The starting design is an antibody Fv with no reliably predicted position on its target, a bacterial DUF4258 domain-containing protein. Every structure and binding effect described here is computed, not measured.

Target: MQIVWTKHAQERQQQWEERLRITREEVEAALTNPQQIIVEDDVLVAQIKRGNGLLRVPFVEIGKTRRILTLYWTNQVKRYWQENTDES

Starting design: VH: QVQLVQSGAEVKKPGASVKVSCKASGYTFTKYYMHWVRQAPGQGLEWMGYIELKKGQTNYHQNFKDRVTMTRDTSISTAYMELSRLRSDDTAVYYCARGPRKADYIIGMNPWGQGTTVTVSS VL: DIVMSQSPSSLSASVGDRVTITCKSSQSLYSPDIGLNKLAWYQQKPGKSPKLLIYWAVIRKSGVPDRFSGSGSGTDFTLTISSLQPEDFATYYCQQYYSGFTFGQGTKLEIK

Predicted starting complex, target first:
């Protein structure tokens, strides 16, 4: 699997690194070892729990490449986190 | 389910105006743009413009700029397109279509309304 | 406006055929910021609204069968249907969203 950063994603990562110390390496780890991958509006979102919230990384797959569109942190865990479906 | 439902067919005389509604459901209305696209009988698709649904800012194609007004009512999740000074060549099916608000990953127009037939005849 | 030209305007084909439809833009649709081309493909059946198939020239919308594929870059783009099914007979449109929004004139795919 190859990871490619869009220019926009690089700029967002730098902003989030300043705000919450979210590093480039941490974002790439979320893509290689996601806790969940969610389909939203035909885009894939890798997400991991981080602190009291989620690191969310929207991406697309083209062949063996995951292309990072953007990233953000959110405290809206209940909105985005998918519980184990066996309980539903 | 995400859905756009448009108002019913209209028959108009030349010189009149028509206002088509598009009611959205199943998503947060103000997070998106609403596009309007028309299709004359036997013809292709023609983009008319969009409205940004939170602030109401519009962008009209030059061909419609002087005759089209796009509005919305956020309290009922409804977008409107009004076309004035109708001519016979405005006879078409008029579609609303949802567009993403974030330009950095625009993924096309999805979904589309069912279309509203407007017939302009003398 | 960026002009979009489709070829052919119509074609007849049989179930099981491989079909290609081309779309040319008057200027490049490549976005360096995204690293992709801002082009979409739509399917429209008679009396129905258009349905999004492909976006960014190469990404299949979820739920679209894998027999549909998009390719190309810059100004030249292709929609391919690898093995036609009865439900694929429709009109197909390309659309640029690089600067403004412009559709190609459409390609009508008919049963032979």
């Amino acid at each position: 699997m190859q990871i490619v950063w869009t220019k926009h994603a690089q700029e967002r990562q730098q902003q989030w690194e300043e705000r919450l110390r979210i590093t480039r390496e941490e974002v790439e780890a979320a893509l290689t070892n996601p806790q969940q991958i969610i389909v939203e509006d035909d885009v894939l979102v890798a997400q991991i729990k981080r602190g009291n919230g989620l690191l969310r990384v929207p991406f697309v797959e083209i062949g063996k490449t995951r292309r990072i569109l953007t990233l953000y942190w959110t405290n809206q865990v209940k909105r985005y986190w998918q519980e184990n479906t066996d309980e539903s | 389910q995400v859905q756009l439902v448009q108002s019913g067919a209209e028959v108009k005389k030349p010189g009149a105006s028509v206002k088509v509604s598009c009611k959205a459901s199943g998503y947060t209305f103000t997070k998106y743009y609403m596009h309007w696209v028309r299709q004359a009988p036997g013809q292709g698709l023609e983009w008319m413009g969009y409205i940004e649904l939170k602030k109401g800012q519009t962008n009209y194609h030059q061909n419609f700029k002087d005759r089209v007004t796009m509005t919305r009512d956020t309290s009922i999740s409804t977008a409107y397109m009004e076309l004035s000074r109708l001519r016979s060549d405005d006879t078409a099916v008029y579609y609303c279509a949802r567009g993403p608000r974030k330009a950095d990953y625009i993924i096309g127009m999805n979904p589309w309304g069912q279309g509203t037939t407007v017939t302009v005849s003398s | 406006d960026i002009v979009m030209s489709q070829s052919p305007s119509s074609l007849s084909a049989s179930v099981g055929d491989r079909v290609t439809i081309t779309c040319k833009s008057s200027q490049s649709l490549y976005s360096p910021d995204i690293g992709l081309n801002k082009l979409a493909w739509y399917q429209q059946k008679p009396g129905k609204s258009p349905k999004l198939l492909i976006y960014w020239a190469v990404i299949r919308k979820s739920g679209v069968p894998d027999r549909f594929s998009g390719s190309g870059s810059g100004t030249d783009f292709t929609l391919t249907i690898s093995s036609l099914q009865p439900e694929d007979f429709a009109t197909y449109y390309c659309q640029q969203y690089y600067s403004g929004f412009t559709f190609g004139q459409g390609t009508k795919l008919e049963i032979k």

H: and L: mark the binder's heavy and light chains, and target residues have no prefix. Numbering runs sequentially along each chain. Each variant is built on the best design so far, called the reference, and compared with it.

## Variant 1

Predicted affinity after H:D104P and L:D33G stands above that of the starting design. The Fv now has a defined position, with H:P104 in CDR-H3 against T70 and L:G33 in CDR-L1 forming backbone-to-backbone hydrogen bonds with K7 and H8. Proline may stiffen its loop while glycine allows a close approach to the target helix. Both replacements enter the reference.

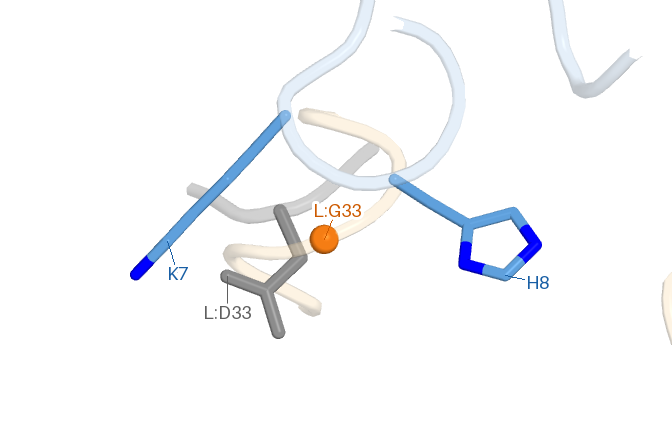
L:D33G beside K7 and H8, with the old residue gray, the new one orange and target residues blue. These views use one predicted model apiece and draw its polar contacts as dashes; only those that persist from model to model count as bonds in the text.

## Variant 2

Under H:K31D, H:K102L and L:K38N, the modelled interface becomes far weaker. H:K31 in CDR-H1 lies near the similarly charged R79, so reversing its charge looks attractive, and the other lysines have no stable target contact. Yet the Fv can no longer be placed reliably, which these contacts do not explain.

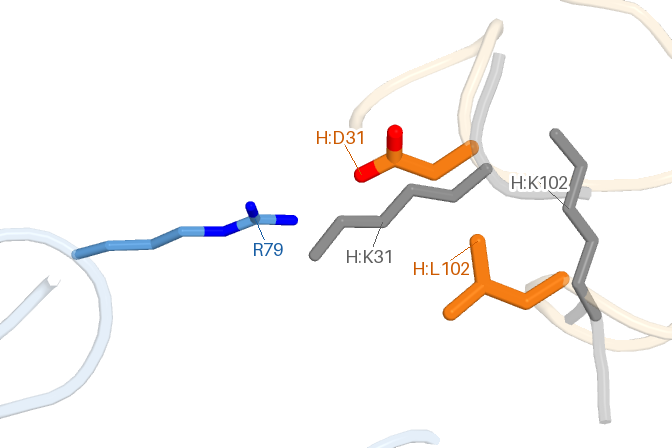
H:K31D and H:K102L overlaid on the reference pose, with R79.

## Variant 3

The variant with H:R98K and H:I107K is predicted to perform far worse than the reference. Both CDR-H3 residues originally meet D41, the arginine through a salt bridge and the isoleucine through packing. With lysines, no dependable binding mode emerges, suggesting that positive charge alone does not satisfy this acidic loop.

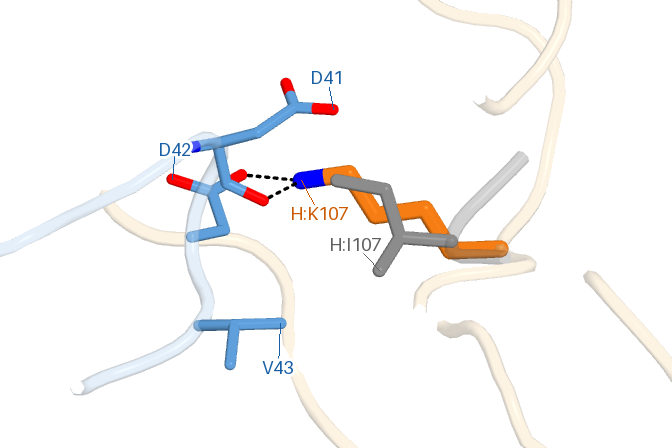
H:I107K with D41, D42 and V43.

## Variant 4

With H:A103Y, H:N110D and L:K38N, the computed strength of binding grows. In CDR-H3, H:Y103 reaches H8, where alanine had no lasting contact. H:P104 also gains H8, although packing of H:Y105 on E40 and H:I107 on D41 is lost. The other replaced positions make no steady target contact before or after, so the new ring is a plausible but unisolated cause. All three replacements carry forward.

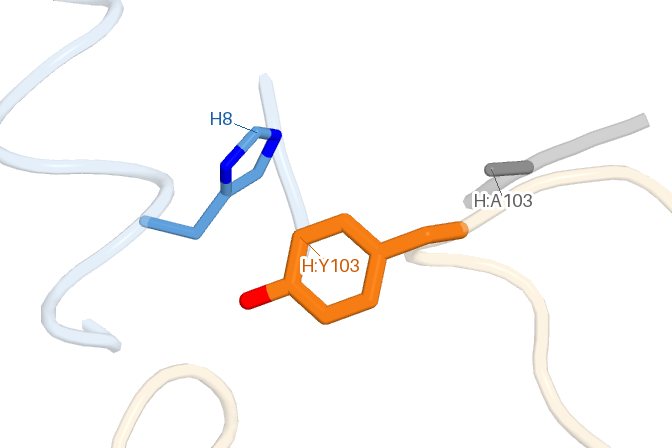
H:A103Y next to H8.

## Variant 5

Expected affinity after H:Y103F and H:P104D falls far below that of the reference. Beforehand, H:Y103 rests on H8, and H:P104 on H8, L69 and T70; afterwards, the Fv's placement is uncertain. Aspartate may be costly because it removes proline's rigidity and brings charge to a partly nonpolar patch.

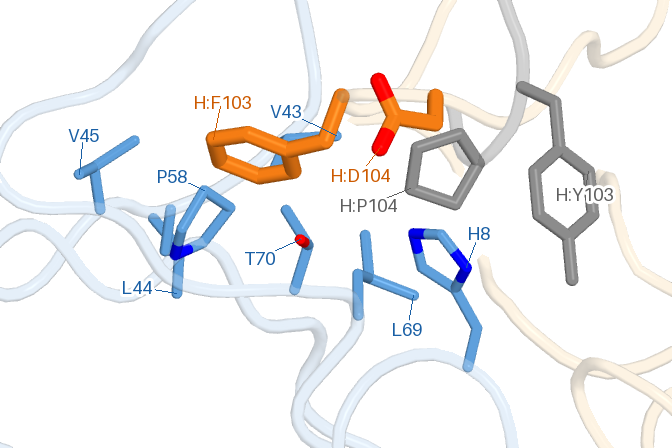
H:Y103F and H:P104D overlaid on the reference pose, with target residues including H8, L69 and T70.

## Variant 6

Under H:R101K and L:I59F, the predicted interface weakens greatly. H:R101 in CDR-H3 forms a salt bridge with E40 that the shorter lysine does not keep. In CDR-L2, L:F59 still covers V60 and I62, but L:L36 and L:V58 leave I62. L:Y55 loses a hydrogen bond to D42, while L:K61 gains packing there. The lost bridge, crowding by the ring, or both could be responsible.

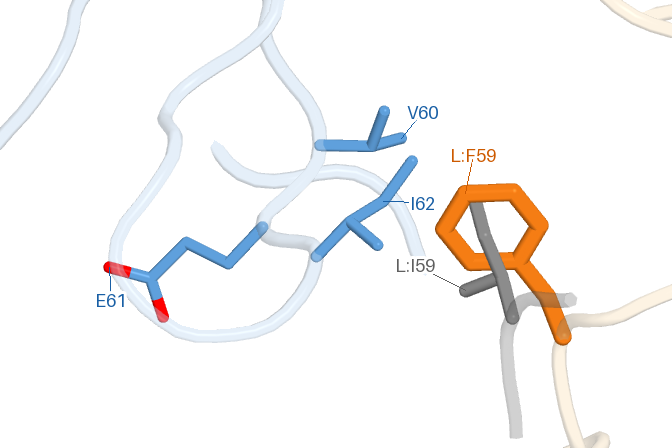
L:I59F with V60, E61 and I62.

## Variant 7

The variant with L:G33E and L:L36D performs far worse than the reference in the prediction. L:G33 had bonded to the backbone of K7 and H8, and L:L36 lay against I62 and R67. Now no clear docking remains. Despite the basic residues nearby, CDR-L1 seems to need close fit and nonpolar contact more than negative charge.

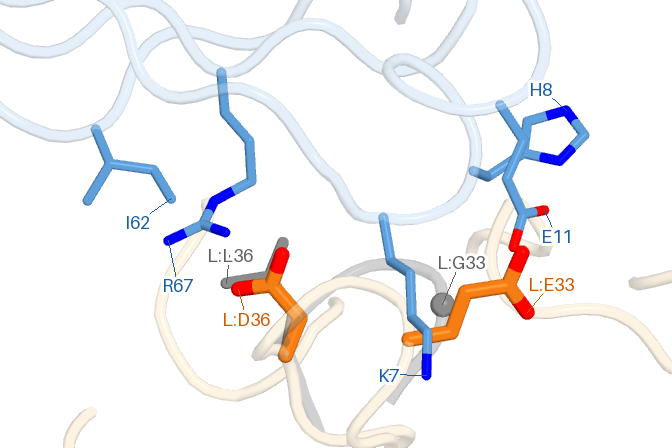
L:G33E and L:L36D overlaid on the reference pose, with K7, H8, E11, I62 and R67.

## Variant 8

With H:P104D, L:G35W and L:V58A, predicted binding strength shrinks sharply. The replacements remove the proline on H8, L69 and T70, add bulk where glycine grazes R67, and shorten the valine on I62. The complex becomes poorly defined, and any of these changes could contribute.

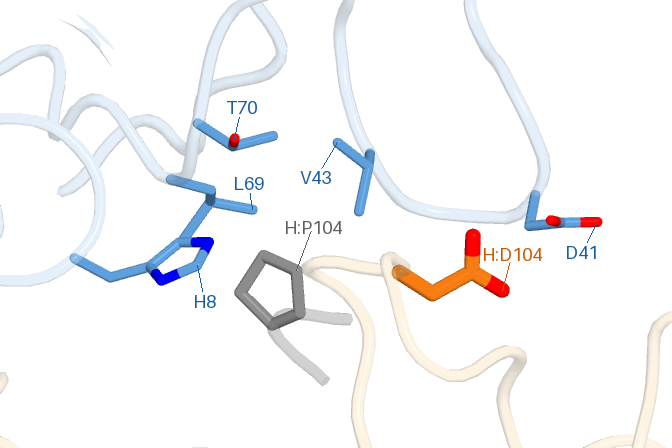
H:P104D overlaid on the reference pose, with H8, D41, V43, L69 and T70.

## Variant 9

Computed affinity after L:I34L and L:V58A stands below that of the reference. L:L34 keeps the hydrogen bond to R67, which uses the binder's backbone. L:A58, however, loses valine's contact with I62, and L:L36 loses I62 too. At D42, L:K61 gains packing, but L:Y55 gives up a hydrogen bond and the like charge of H:D110 comes close. Thinner nonpolar cover over I62 is a likely cost.

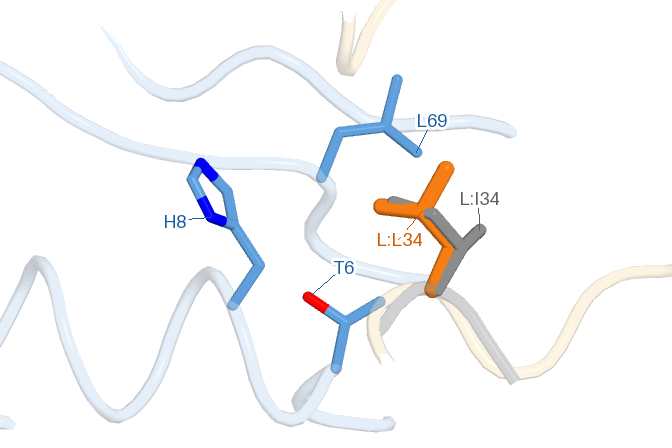
L:I34L with T6, H8 and L69.

## Variant 10

Under L:G35D and L:I59F, the modelled interface becomes much weaker, and the Fv shifts. Where glycine only brushed R67, L:D35 forms a salt bridge with R12, hydrogen-bonds to T70 and touches Y72. L:F59 meets T6, H8 and L69 instead of V60 and I62. These new contacts apparently cannot repay the losses, which include H:P104 on H8, L:I34 on R67 and L:L36 on I62.

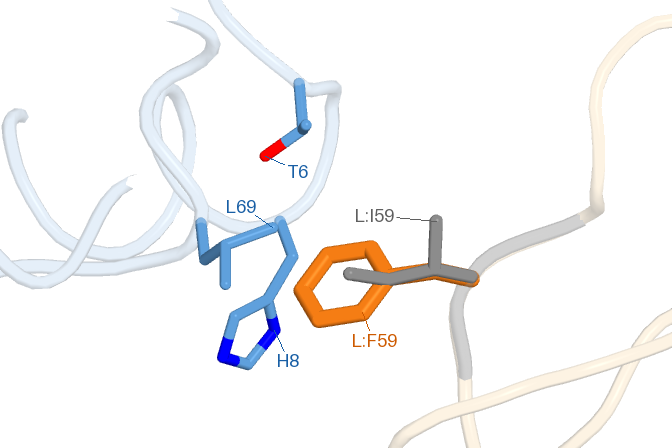
L:I59F with T6, H8 and L69, the reference binder overlaid on the new pose.

## Variant 11

The variant with H:P104D and L:G33D, which restores two starting residues, is predicted to fare far worse than the reference. H:D104 only skims H8 and lacks proline's contacts with L69 and T70. L:D33 keeps the backbone bond with K7 but not H8. H:Y103 moves from H8 to P58 and T70, and H:Y105 leaves V43 and P58. This supports the proline and glycine as a pair without separating their contributions.

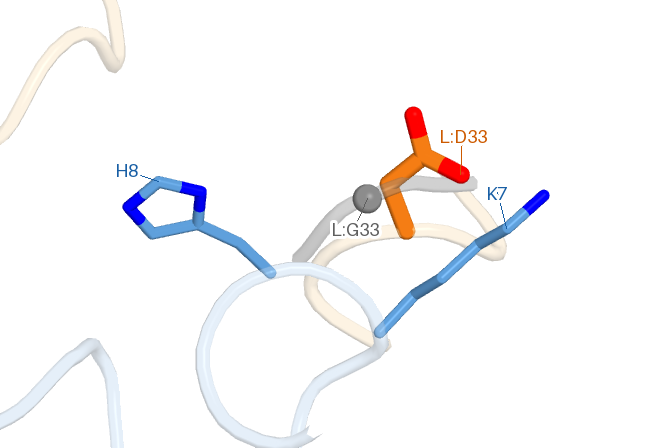
L:G33D beside K7 and H8.

## Variant 12

With H:Y32Q and L:K61N, the expected strength of binding drops steeply. H:Y32 in CDR-H1 both hydrogen-bonds to D41 and presses against it, whereas L:K61 in CDR-L2 hardly reaches D42. The variant finds no convincing position. Glutamine can form hydrogen bonds but lacks a broad ring, making the missing tyrosine the likelier cause.

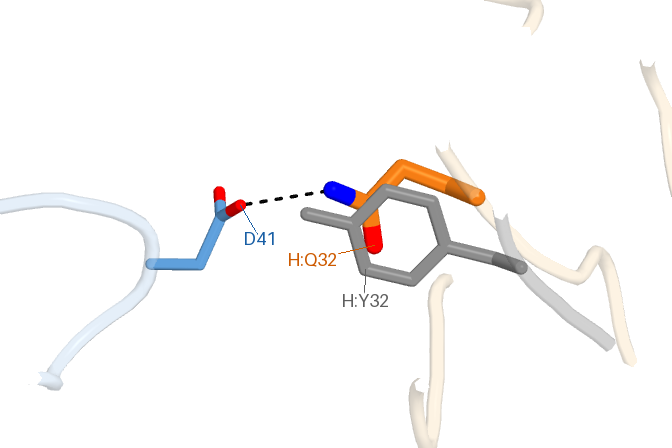
H:Y32Q with D41.

## Variant 13

Predicted affinity after H:Y103D and L:R60K lies far below that of the reference. H:D103 loses the ring's contact with H8, and L:K60 loses a marginal one with D42. Contacts of H:P104 with H8, L:I34 with R67 and L:L36 with I62 also disappear. The ring may help seat the neighbouring loops.

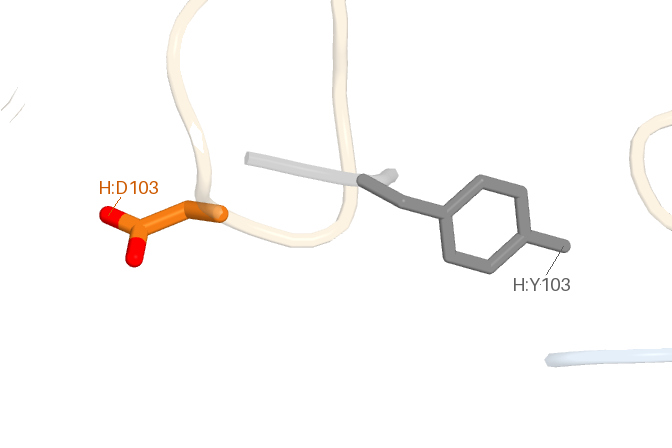
H:Y103D, the reference binder overlaid on the new pose, with no target residue near enough to draw.

## Variant 14

Under H:P104L, L:G35V and L:V58F, the computed interface becomes far weaker. Each replacement enlarges a residue facing the target: proline at H8, L69 and T70, glycine at the edge of R67, and valine at I62. No reliable arrangement survives, perhaps because these sites lack room for more nonpolar bulk.

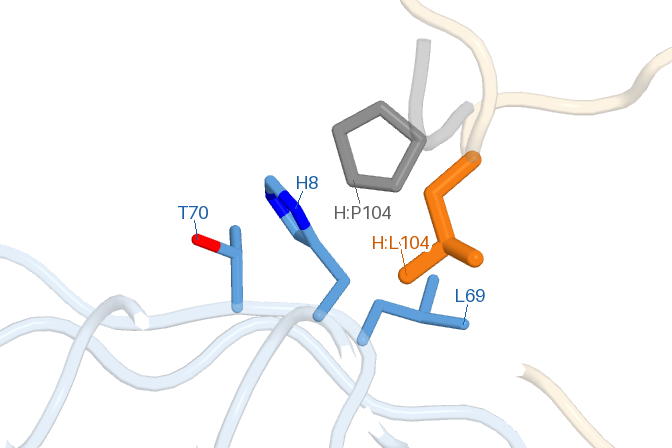
H:P104L overlaid on the reference pose, with H8, L69 and T70.

## Variant 15

The variant with H:Y103F and L:R60N is predicted to outperform the reference. H:F103 keeps H8 and adds L69 and T70, while L:N60, like the arginine, only grazes D42. H:P104 trades H8 for P58, and H:Y105 leaves P58 to pack against and hydrogen-bond with E40. The salt bridge from H:R98 to D41 is lost.

Dropping the hydroxyl plausibly lets the ring settle against nonpolar L69, though L:R60N may contribute. The result also points to H:P104D as the problem in variant 5, which had the same phenylalanine. H:Y103F and L:R60N join the reference.

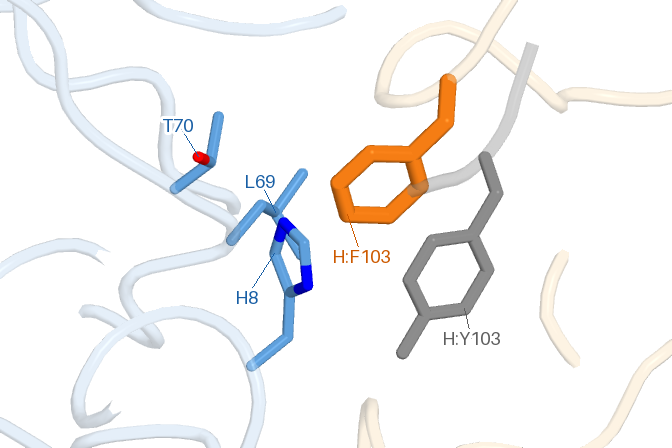
H:Y103F with H8, L69 and T70.

## Variant 16

With H:Y105R and L:Y55N, modelled binding strength shrinks. H:R105 makes a salt bridge and a hydrogen bond with E40 and touches V43 and P58, but lacks tyrosine's packing on D41. In the framework, L:N55 scarcely reaches D42, which tyrosine held through packing and hydrogen bonds. H:R98 regains D41, yet H:F103 leaves L69 and T70. The added salt bridges seem not to offset the lost aromatic contacts.

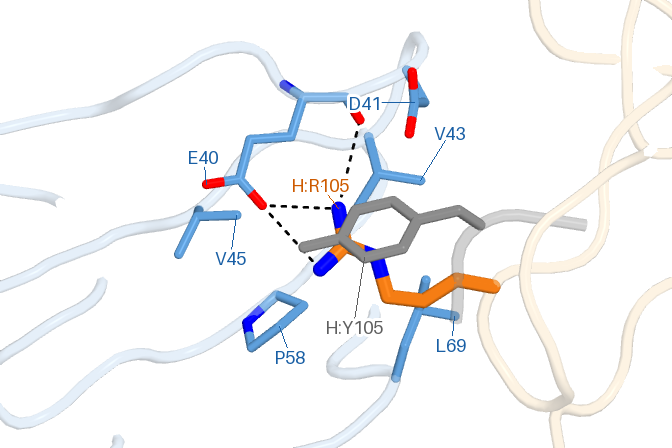
H:Y105R with E40, D41, V43, V45, P58 and L69.

## What the target wants

The best design is variant 15, predicted to bind far better than the start, with a moderately confident interface. Relative to the start, it carries H:A103F, H:D104P, H:N110D, L:D33G, L:K38N and L:R60N.

Final design: VH: QVQLVQSGAEVKKPGASVKVSCKASGYTFTKYYMHWVRQAPGQGLEWMGYIELKKGQTNYHQNFKDRVTMTRDTSISTAYMELSRLRSDDTAVYYCARGPRKFPYIIGMDPWGQGTTVTVSS VL: DIVMSQSPSSLSASVGDRVTITCKSSQSLYSPGIGLNNLAWYQQKPGKSPKLLIYWAVINKSGVPDRFSGSGSGTDFTLTISSLQPEDFATYYCQQYYSGFTFGQGTKLEIK

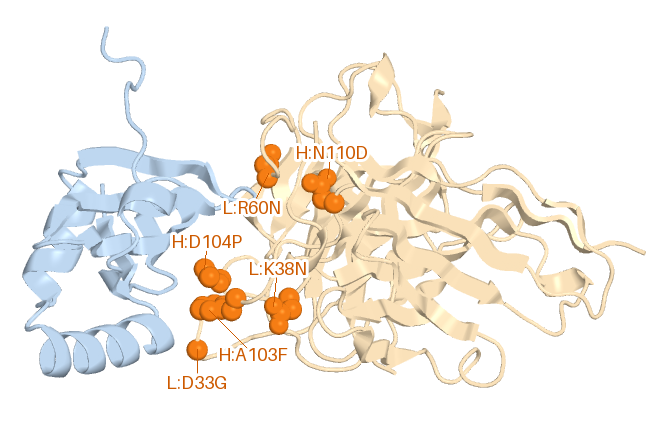
The final complex, with the target pale blue, the binder pale orange and side chains that differ from the start as orange spheres.

Because every variant combines replacements, preferences at single positions remain inferences. On the patch formed by H8, P58, L69 and T70, the predictions favor an aromatic ring beside a compact, rigid residue, as in H:F103 and H:P104. Beside K7 and H8, they favor L:G33 with its backbone hydrogen bonds. Over V60, I62 and R67, they favor the medium aliphatic side chains of L:L36, L:V58 and L:I59, with the L:I34 backbone bonding to R67.

Along the acidic stretch from E40 to D42, the favored arrangement combines salt bridges from H:R101 and L:K61 with tyrosines that both pack and hydrogen-bond: H:Y32, H:Y105 and L:Y55.

The predictions disfavor acidic replacements at H:103, H:104 and the tested CDR-L1 sites, extra bulk at L:35 or L:59, and resizing L:V58. Above all, they favor preserving close packing over trading it for additional charge pairs.